Designing a minibinder against a Fis family transcriptional regulator

The target, a Fis family transcriptional regulator from Neptuniibacter: MNKSDKKLEKALRESLTEVCDIALESVAGFQWITHRVDFKRFPDSLRIVAVFATDDDISHAKSHREDLYLQSLITDKLTSAGIKLKKPEKQIFLDSEQACDLQCEGDWNRKLLRY

The starting binder, 78 residues long: MKKLTEEQKEAVVEEVFRMYGYPNKGVYSSPIENPFLAASMKRGLIRQAIKHGASREEAIEAAGELLEMLLKKIEERQ

This is the structural model for those sequences.
């Protein structure tokens, strides 16, 4: 990973850590956040996944527009760090521990390959 | 009721470490500061310990030690 990629990863980490801290206090059922990226196609390859406890929690979040809130929060924090997502609605996803347990035996590295 | 060897504990910890994408990915909180992430990792450690032959009871009893080993590994790689 070159110096440019390390700078981008630092900015990404700092921004998404802030998002995680805010979402833990403001979004019911939210638990943590992770990502997948190919720095050769940055930022278009960036896939961000907000992890909830269950699929019912995701459904609840969507019915209360908390998915749109998370999308805006993530987009705003990344923009402030100089990372502009062209299609945030296609780069930000919700997933659950329940789904990962059932589909991937808790292996998030495998689960993220689907994004 | 089978107890884990130290080699098996290290294998379990390494497997869970990779399941969260370490060392190359950011999980954007610390399990020290995020109890949901800690619980997620603990469930994974219990699951992998059982796959290595531990009883459910032994896996649950070992989970705290396994999590401490995992946290040290995460800190060493970051």
């Amino acid at each position: 990973m070159n110096k440019s990629d390390k700078k981008l990863e630092k900015a990404l980490r700092e921004s998404l850590t802030e998002v995680c801290d805010i979402a833990l206090e403001s979004v019911a059922g939210f638990q943590w956040i992770t990502h997948r990226v190919d720095f050769k196609r940055f930022p278009d390859s960036l896939r961000i996944v907000a992890v909830f406890a269950t699929d019912d929690d995701i459904s609840h979040a969507k019915s209360h527009r908390e998915d749109l809130y998370l999308q805006s929060l993530i987009t705003d924090k990344l923009t402030s760090a100089g990372i502009k997502l062209k299609k945030p609605e296609k780069q930000i996803f919700l997933d659950s521990e329940q789904a990962c347990d059932l589909q991937c035996e808790g292996d998030w590295n495998r689960k993220l390959l689907r994004y | 009721m089978k107890k884990l060897t130290e080699e098996q504990k290290e294998a379990v910890v390494e497997e869970v470490f990779r399941m969260y994408g370490y060392p190359n990915k950011g999980v954007y909180s610390s399990p020290i500061e995020n109890p949901f992430l800690a619980a997620s990792m603990k469930r994974g450690l219990i699951r992998q310990a059982i796959k290595h032959g531990a009883s459910r009871e032994e896996a649950i009893e070992a989970a705290g030690e396994l999590l401490e080993m995992l946290l040290k590994k995460i800190e060493e790689r970051q």

The site combined target strand residues Q31 to R36, a helical face from R13 to L24, and a largely acidic patch from E97 to N109. From the binder's first helix, M19 made backbone hydrogen bonds with target W108 and N109, while Y20 lay against target W32 and W108. A binder loop ran beside the strand. The second helix supplied hydrophobic F36 and L37, along with R43, R47 and K51, which paired with target carboxylates.

All structures and outcomes here were predicted computationally, and none was checked by experiment. Each mutant was made from, and compared with, the best design so far, called the parent sequence.

1. Carrying G26S and R47T, the binder was predicted to bind worse than the parent sequence. R47 had formed a salt bridge with target D101 and a hydrogen bond to the backbone of target E105; the short, neutral threonine kept neither. That loss probably outweighed a new backbone hydrogen bond from loop residue S26 to target T34, although losing the glycine may also have hurt.

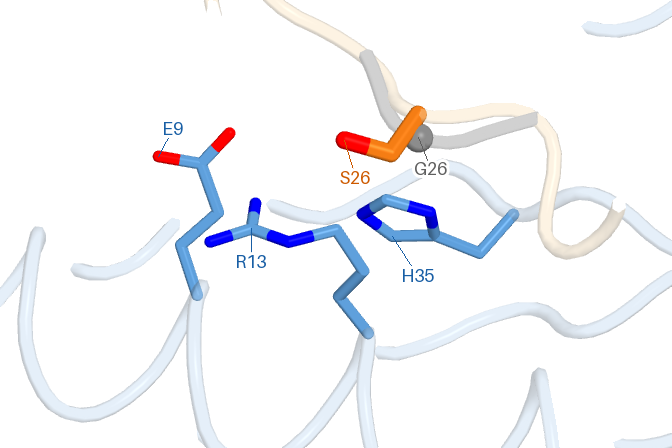
G26S near target E9, R13 and H35, with the old side chain gray, the new one orange and target residues blue. Throughout, dashed lines are the polar contacts of just the one model drawn; only those that persist from model to model count as bonds in the text.

2. Per the model, binding after N34F and S40M moved sharply downward. Loop residue N34 had hydrogen-bonded to the backbone of target Q31, and S40, in the second helix, to target E97. No reliable complex emerged, plausibly because bulky nonpolar side chains could not supply those bonds.

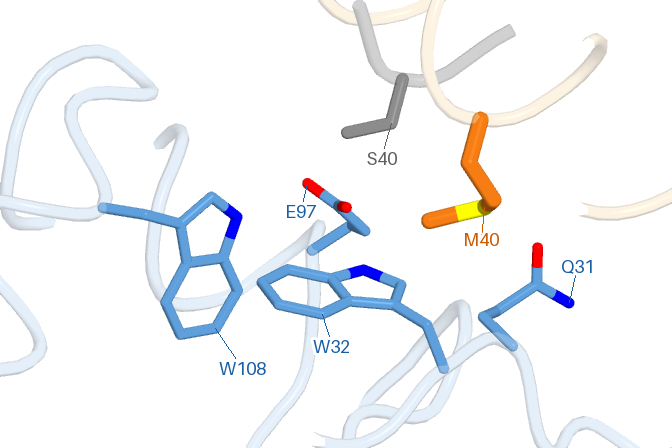
S40M with target Q31, W32, E97 and W108.

3. Against the target, the Y28P and S30T mutant performed better in the prediction than the parent sequence. Y28 had rested against target R13 and H35, whereas proline met target W32. S30 had lacked a lasting contact, but threonine touched target C20 and W32 and hydrogen-bonded to the backbone of target I33. Binder V27 and S29 gained backbone bonds too. Proline's rigidity and threonine's branching may have helped the loop pair with the strand. Both replacements were carried forward.

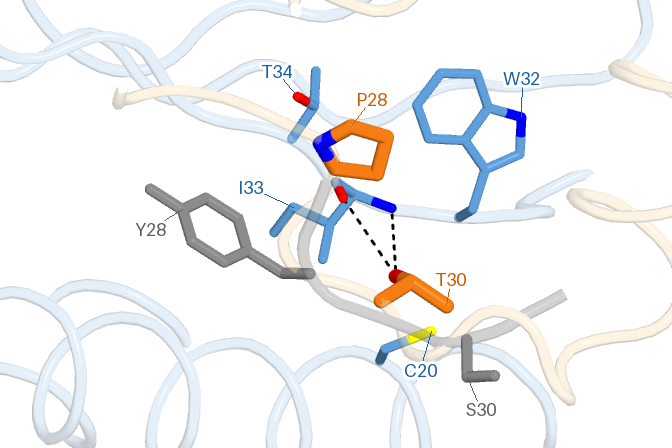
Y28P and S30T with target C20, W32, I33 and T34, the old binder overlaid on the new pose.

4. Predicted affinity following M19W and N34L decreased greatly. M19 had nestled against target D107, and the model could not place the mutant with confidence. Tryptophan may have crowded that spot, while leucine lacked the amide with which N34 had bonded to target Q31.

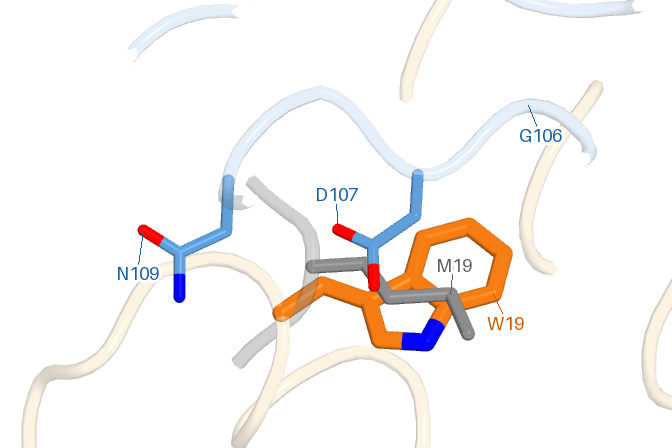
M19W with target G106, D107 and N109.

5. Modeling suggested that, upon M19Q and G26T, the binder lost much of its affinity. G26 had only brushed the target strand, but threonine engaged target L16, T17 and I33, and the binder shifted. Binder V27 lost its bond to target T34, P28 left target W32, and Q19 kept only a backbone bond to target N109. The threonine's new contacts seemingly came at the expense of the loop's alignment.

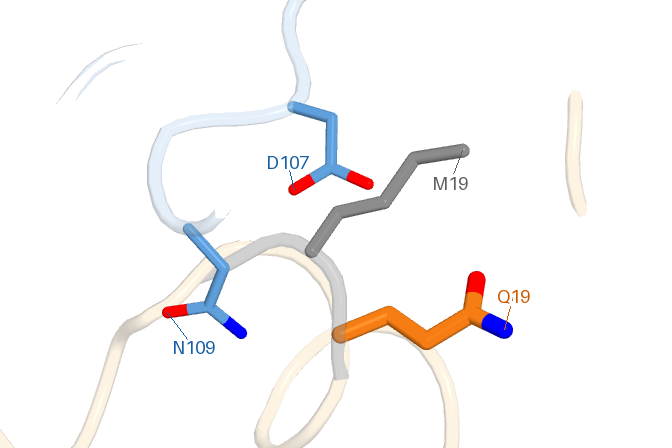
M19Q with target D107 and N109.

6. The K25R and S29A mutant's predicted engagement with the target faded. Loop position 25 was peripheral with either side chain. Alanine preserved most contacts of S29 but lacked the hydroxyl for its hydrogen bond to target H35. Binder T30 also lost its backbone pairing with target I33, and a new backbone bond from V27 to target H35 apparently did not compensate.

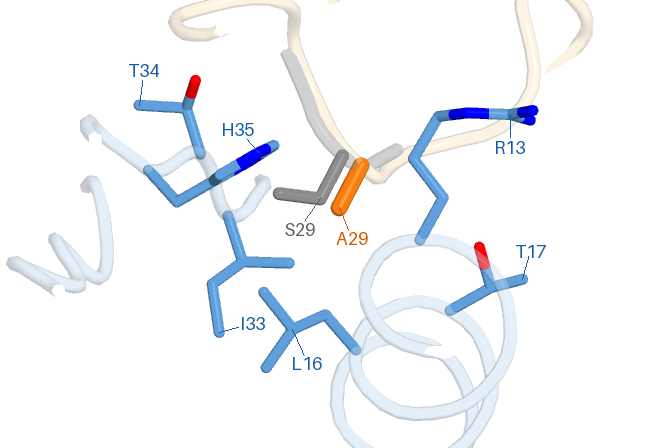
S29A with target L16, T17, I33 and H35.

7. Carrying M19Q and F36K, the binder was predicted to bind like the parent sequence. Glutamine reproduced methionine's contact with target D107 and its backbone bonds to target W108 and N109. Lysine gave up target L24 but still lay against target Q31, perhaps through its aliphatic stem. Binder S29 lost its bond to target T17, and the parent sequence was retained.

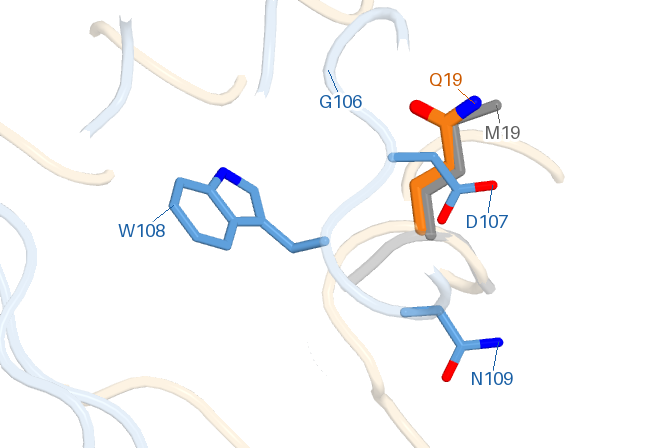
M19Q with target G106, D107, W108 and N109.

8. Per the model, binding after V27Y and K51Y moved steeply downward. The V27 backbone had bonded to target T34, and K51 had formed a salt bridge with target E105. The mutant's placement was uncertain, but the lost charge and a large ring in the loop were both plausible causes.

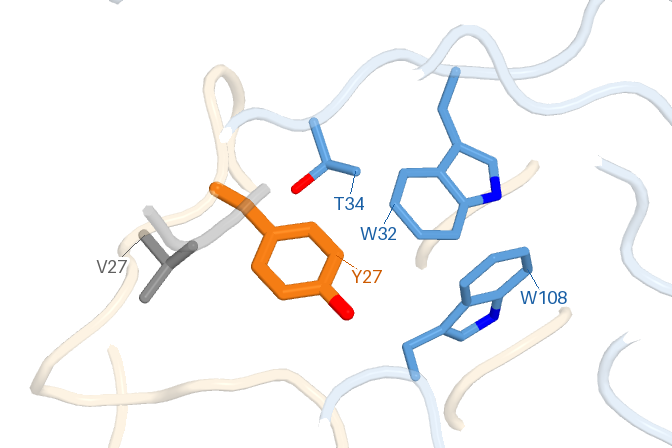
V27Y overlaid on the earlier pose, with target W32, T34 and W108.

9. Against the target, the G26T and T30D mutant performed far worse in the model. The binder adopted a different pose, with T26 again meeting target L16, T17 and I33. Aspartate kept none of the contacts T30 had made with target C20, W32 and I33, a nonpolar patch that probably suited a carboxylate poorly.

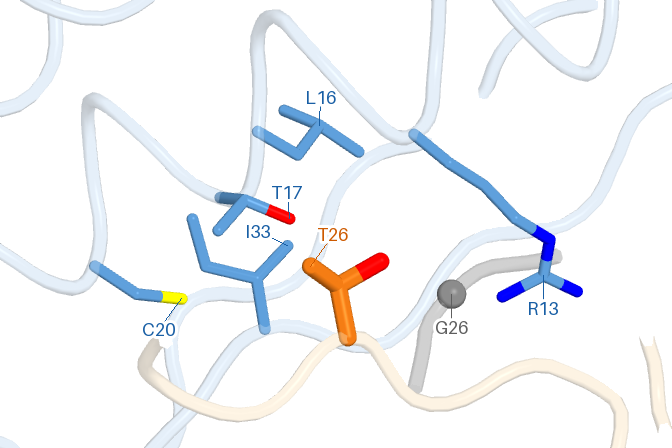
G26T with target L16, T17, C20 and I33, the old binder overlaid on the new pose.

10. Computed affinity following F36Y and L37Q decreased substantially. Tyrosine still touched target L24 and Q31, and glutamine still touched target W32. The losses appeared in the binder loop, where P28 left target W32 and T30 traded its hydrogen bonds with target I33 for simple contact. Greater polarity in the helix may have unsettled the loop indirectly.

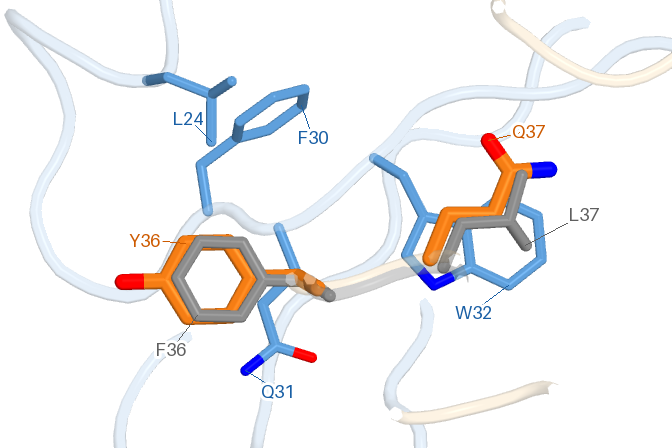
F36Y and L37Q with target L24, F30, Q31 and W32.

11. Modeling suggested that, upon P28N and S40E, the binder lost a great deal of affinity. No dependable arrangement was found. Asparagine removed the proline ring that had leaned on target W32, and glutamate put a probably repulsive negative charge where serine had bonded to target E97.

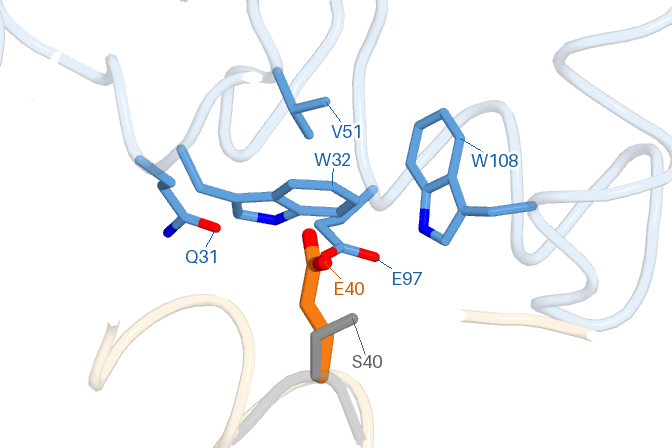
S40E overlaid on the earlier pose, with target Q31, W32, E97 and W108.

12. The L37A and R47D mutant's modeled engagement faded severely, leaving its position unresolved. Alanine offered much less surface than leucine to cover target W32. Aspartate reversed the charge facing target D101 and E105, presumably turning attraction into repulsion.

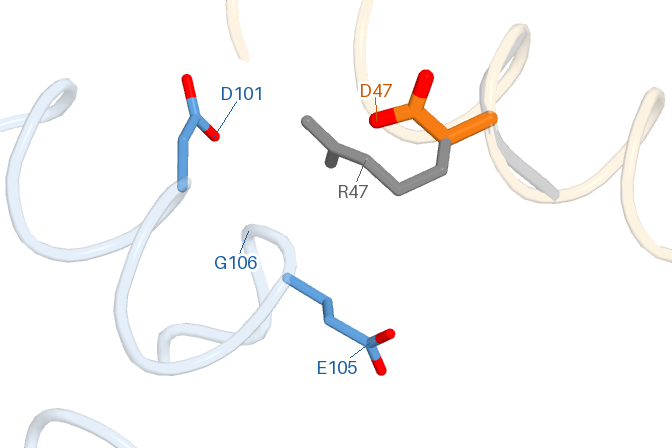
R47D overlaid on the earlier pose, with target D101, E105 and G106.

13. Carrying P31E and N34D, the binder was predicted to bind far worse than the parent sequence. Loop residue P31 had rested on target T17, and N34 had bonded to the backbone of target Q31. There was no trustworthy structure to inspect, but the loop may have missed proline's rigidity or asparagine's ability to donate a hydrogen bond.

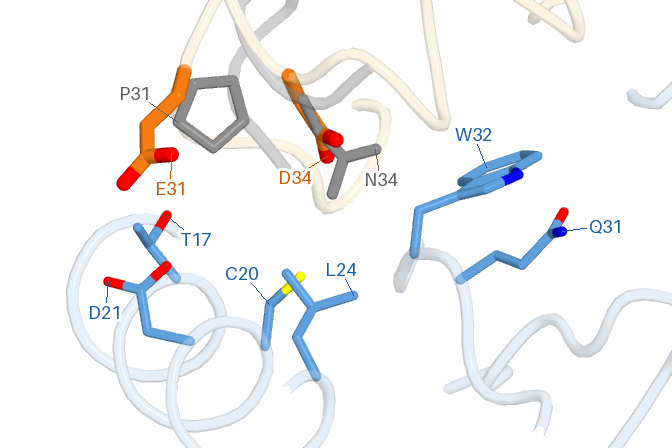
P31E and N34D overlaid on the earlier pose, with target T17, D21, L24 and Q31.

14. Per the model, binding after M19Q and G44N moved upward. Glutamine preserved methionine's contacts. G44, in the second helix, had made no lasting contact, whereas asparagine reached target G106 and hydrogen-bonded to its backbone. This addition was the likelier source of the gain, although neither replacement was tested alone. Both were carried forward, despite binder E15 now lying near the like charge of target D107.

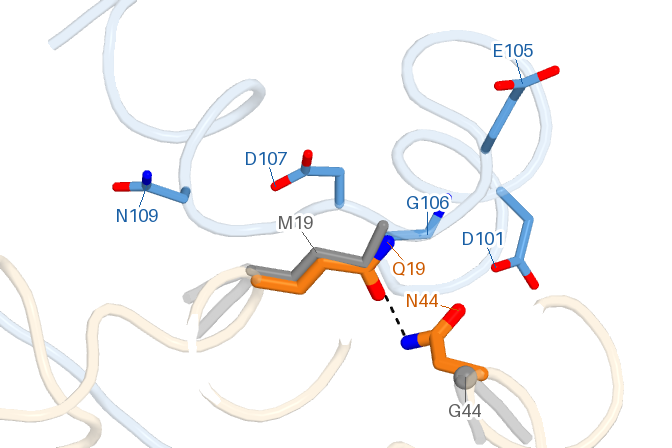
M19Q and G44N with target D101, E105, G106, D107 and N109.

15. Against the target, the P28A and R47K mutant was computed to perform worse than the new parent sequence. Alanine only grazed the target, losing proline's contact with target W32 and its backbone bond to target R13. Lysine kept the salt bridge to target D101 but not arginine's contacts with target E105, suggesting that charge was only part of arginine's role.

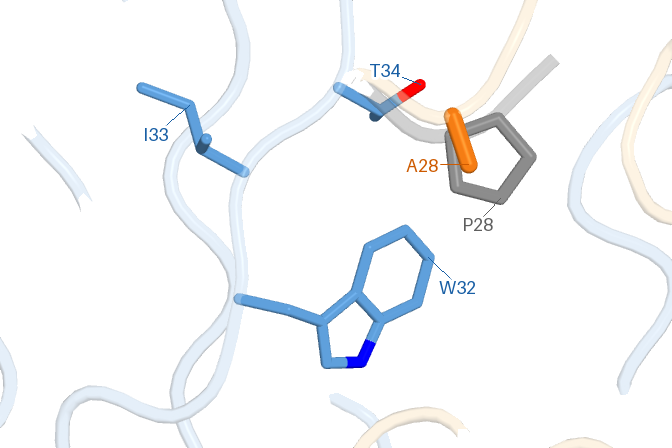
P28A with target W32, I33 and T34.

16. Predicted affinity following Y20K and G26A decreased sharply, and the model settled on no clear complex. Lysine replaced the aromatic ring that had fitted against target W32 and W108. Alanine may also have restricted the loop where the glycine backbone had bonded to target T34.

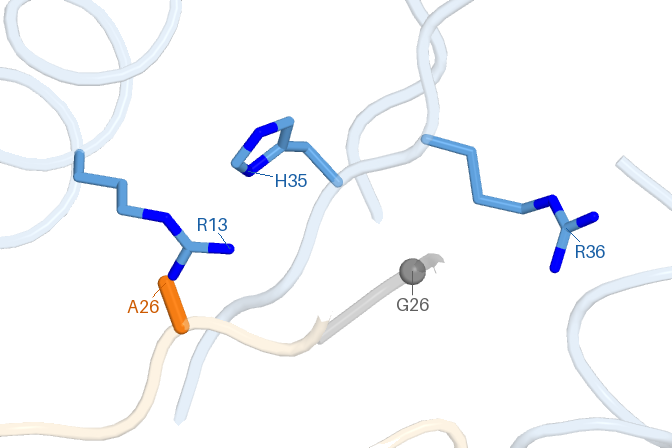
G26A overlaid on the earlier pose, with target R13, H35 and R36.

17. Modeling suggested that, upon G26T and F36K, the binder suffered a large loss of affinity. T26 again engaged target L16, T17 and I33 in a shifted pose, while K36 scarcely reached target Q31. Binder R18 and N24 gained backbone bonds, but Y20 and P28 both left target W32. Since F36K had been tolerated in mutant 7, threonine was the more probable cause.

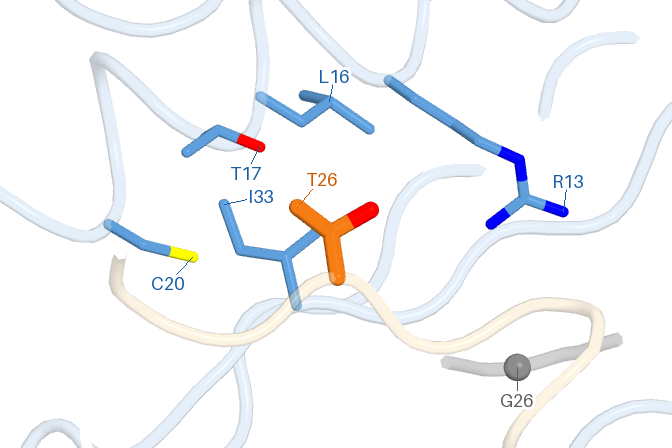
G26T with target R13, L16, T17 and I33, the old binder overlaid on the new pose.

18. The F36K and A54V mutant's predicted engagement remained about steady. Lysine again kept contact with target Q31 while giving up target L24, and loop position 54 had no lasting contact before or after. The aromatic ring at binder position 36 thus appeared dispensable, though neither replacement was kept.

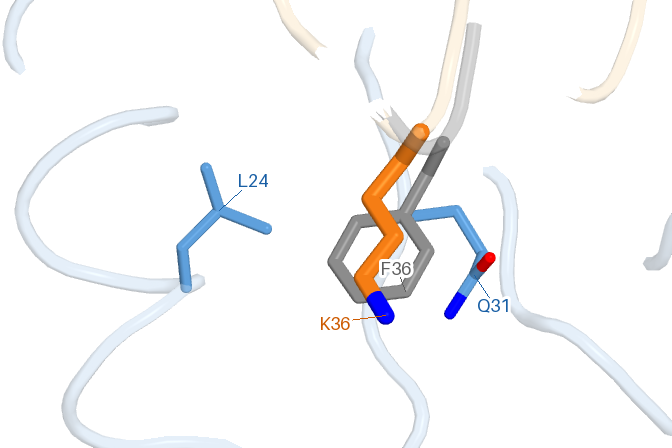
F36K with target L24 and Q31.

19. Carrying R18K and N24T, the binder was expected to bind far worse than the parent sequence. Position 18, in the first helix, only skimmed target N109 with either side chain, and loop position 24 had no persistent contact in either design. The contacts did not explain this result.

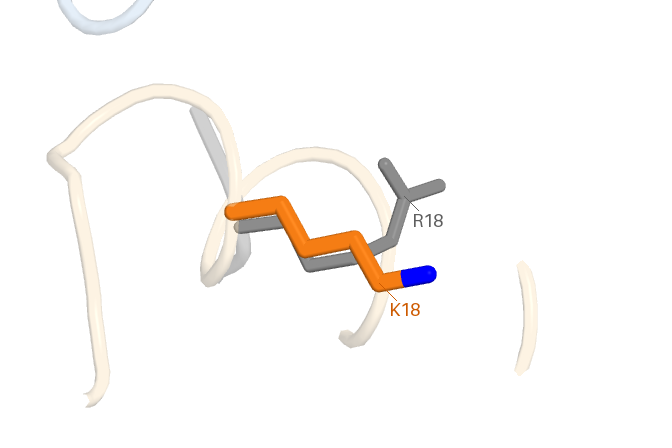
R18K, with no target residue close enough to be drawn.

The best design was mutant 14, which carried Y28P, S30T, M19Q and G44N and was predicted to bind far better than the starting binder, with a confidently modeled interface.

Its sequence: MKKLTEEQKEAVVEEVFRQYGYPNKGVPSTPIENPFLAASMKRNLIRQAIKHGASREEAIEAAGELLEMLLKKIEERQ

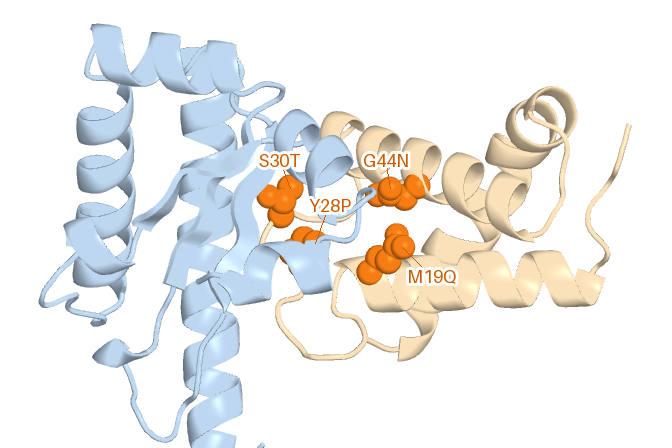
The whole final complex, with the target pale blue, the binder pale orange and side chains that differ from the start as orange spheres.

The predictions favored a binder loop fitted closely to the target strand: glycine at 26, proline at 28 against target W32, a serine hydroxyl at 29 for target H35, and threonine at 30 bonded to target I33. They also favored nonpolar cover for the target's tryptophans, from aromatic Y20 and aliphatic L37. Around this core, small neutral polar side chains suited binder positions 34, 40 and 44, bonding to target Q31, E97 and G106, while positive R43, R47 and K51 matched target E97, D101 and E105. Binder position 19 accepted methionine or glutamine, and position 36 phenylalanine or lysine.

Because replacements came in pairs, these individual preferences remained inferences. Within that limit, the predictions argued against replacing binder G26, especially with threonine; against tryptophan at 19 or tyrosine at 27; against hydrophobic or acidic residues at 34 and 40; against a smaller or more polar residue at 37; and against removing or reversing the positive charges facing the target's acidic patch.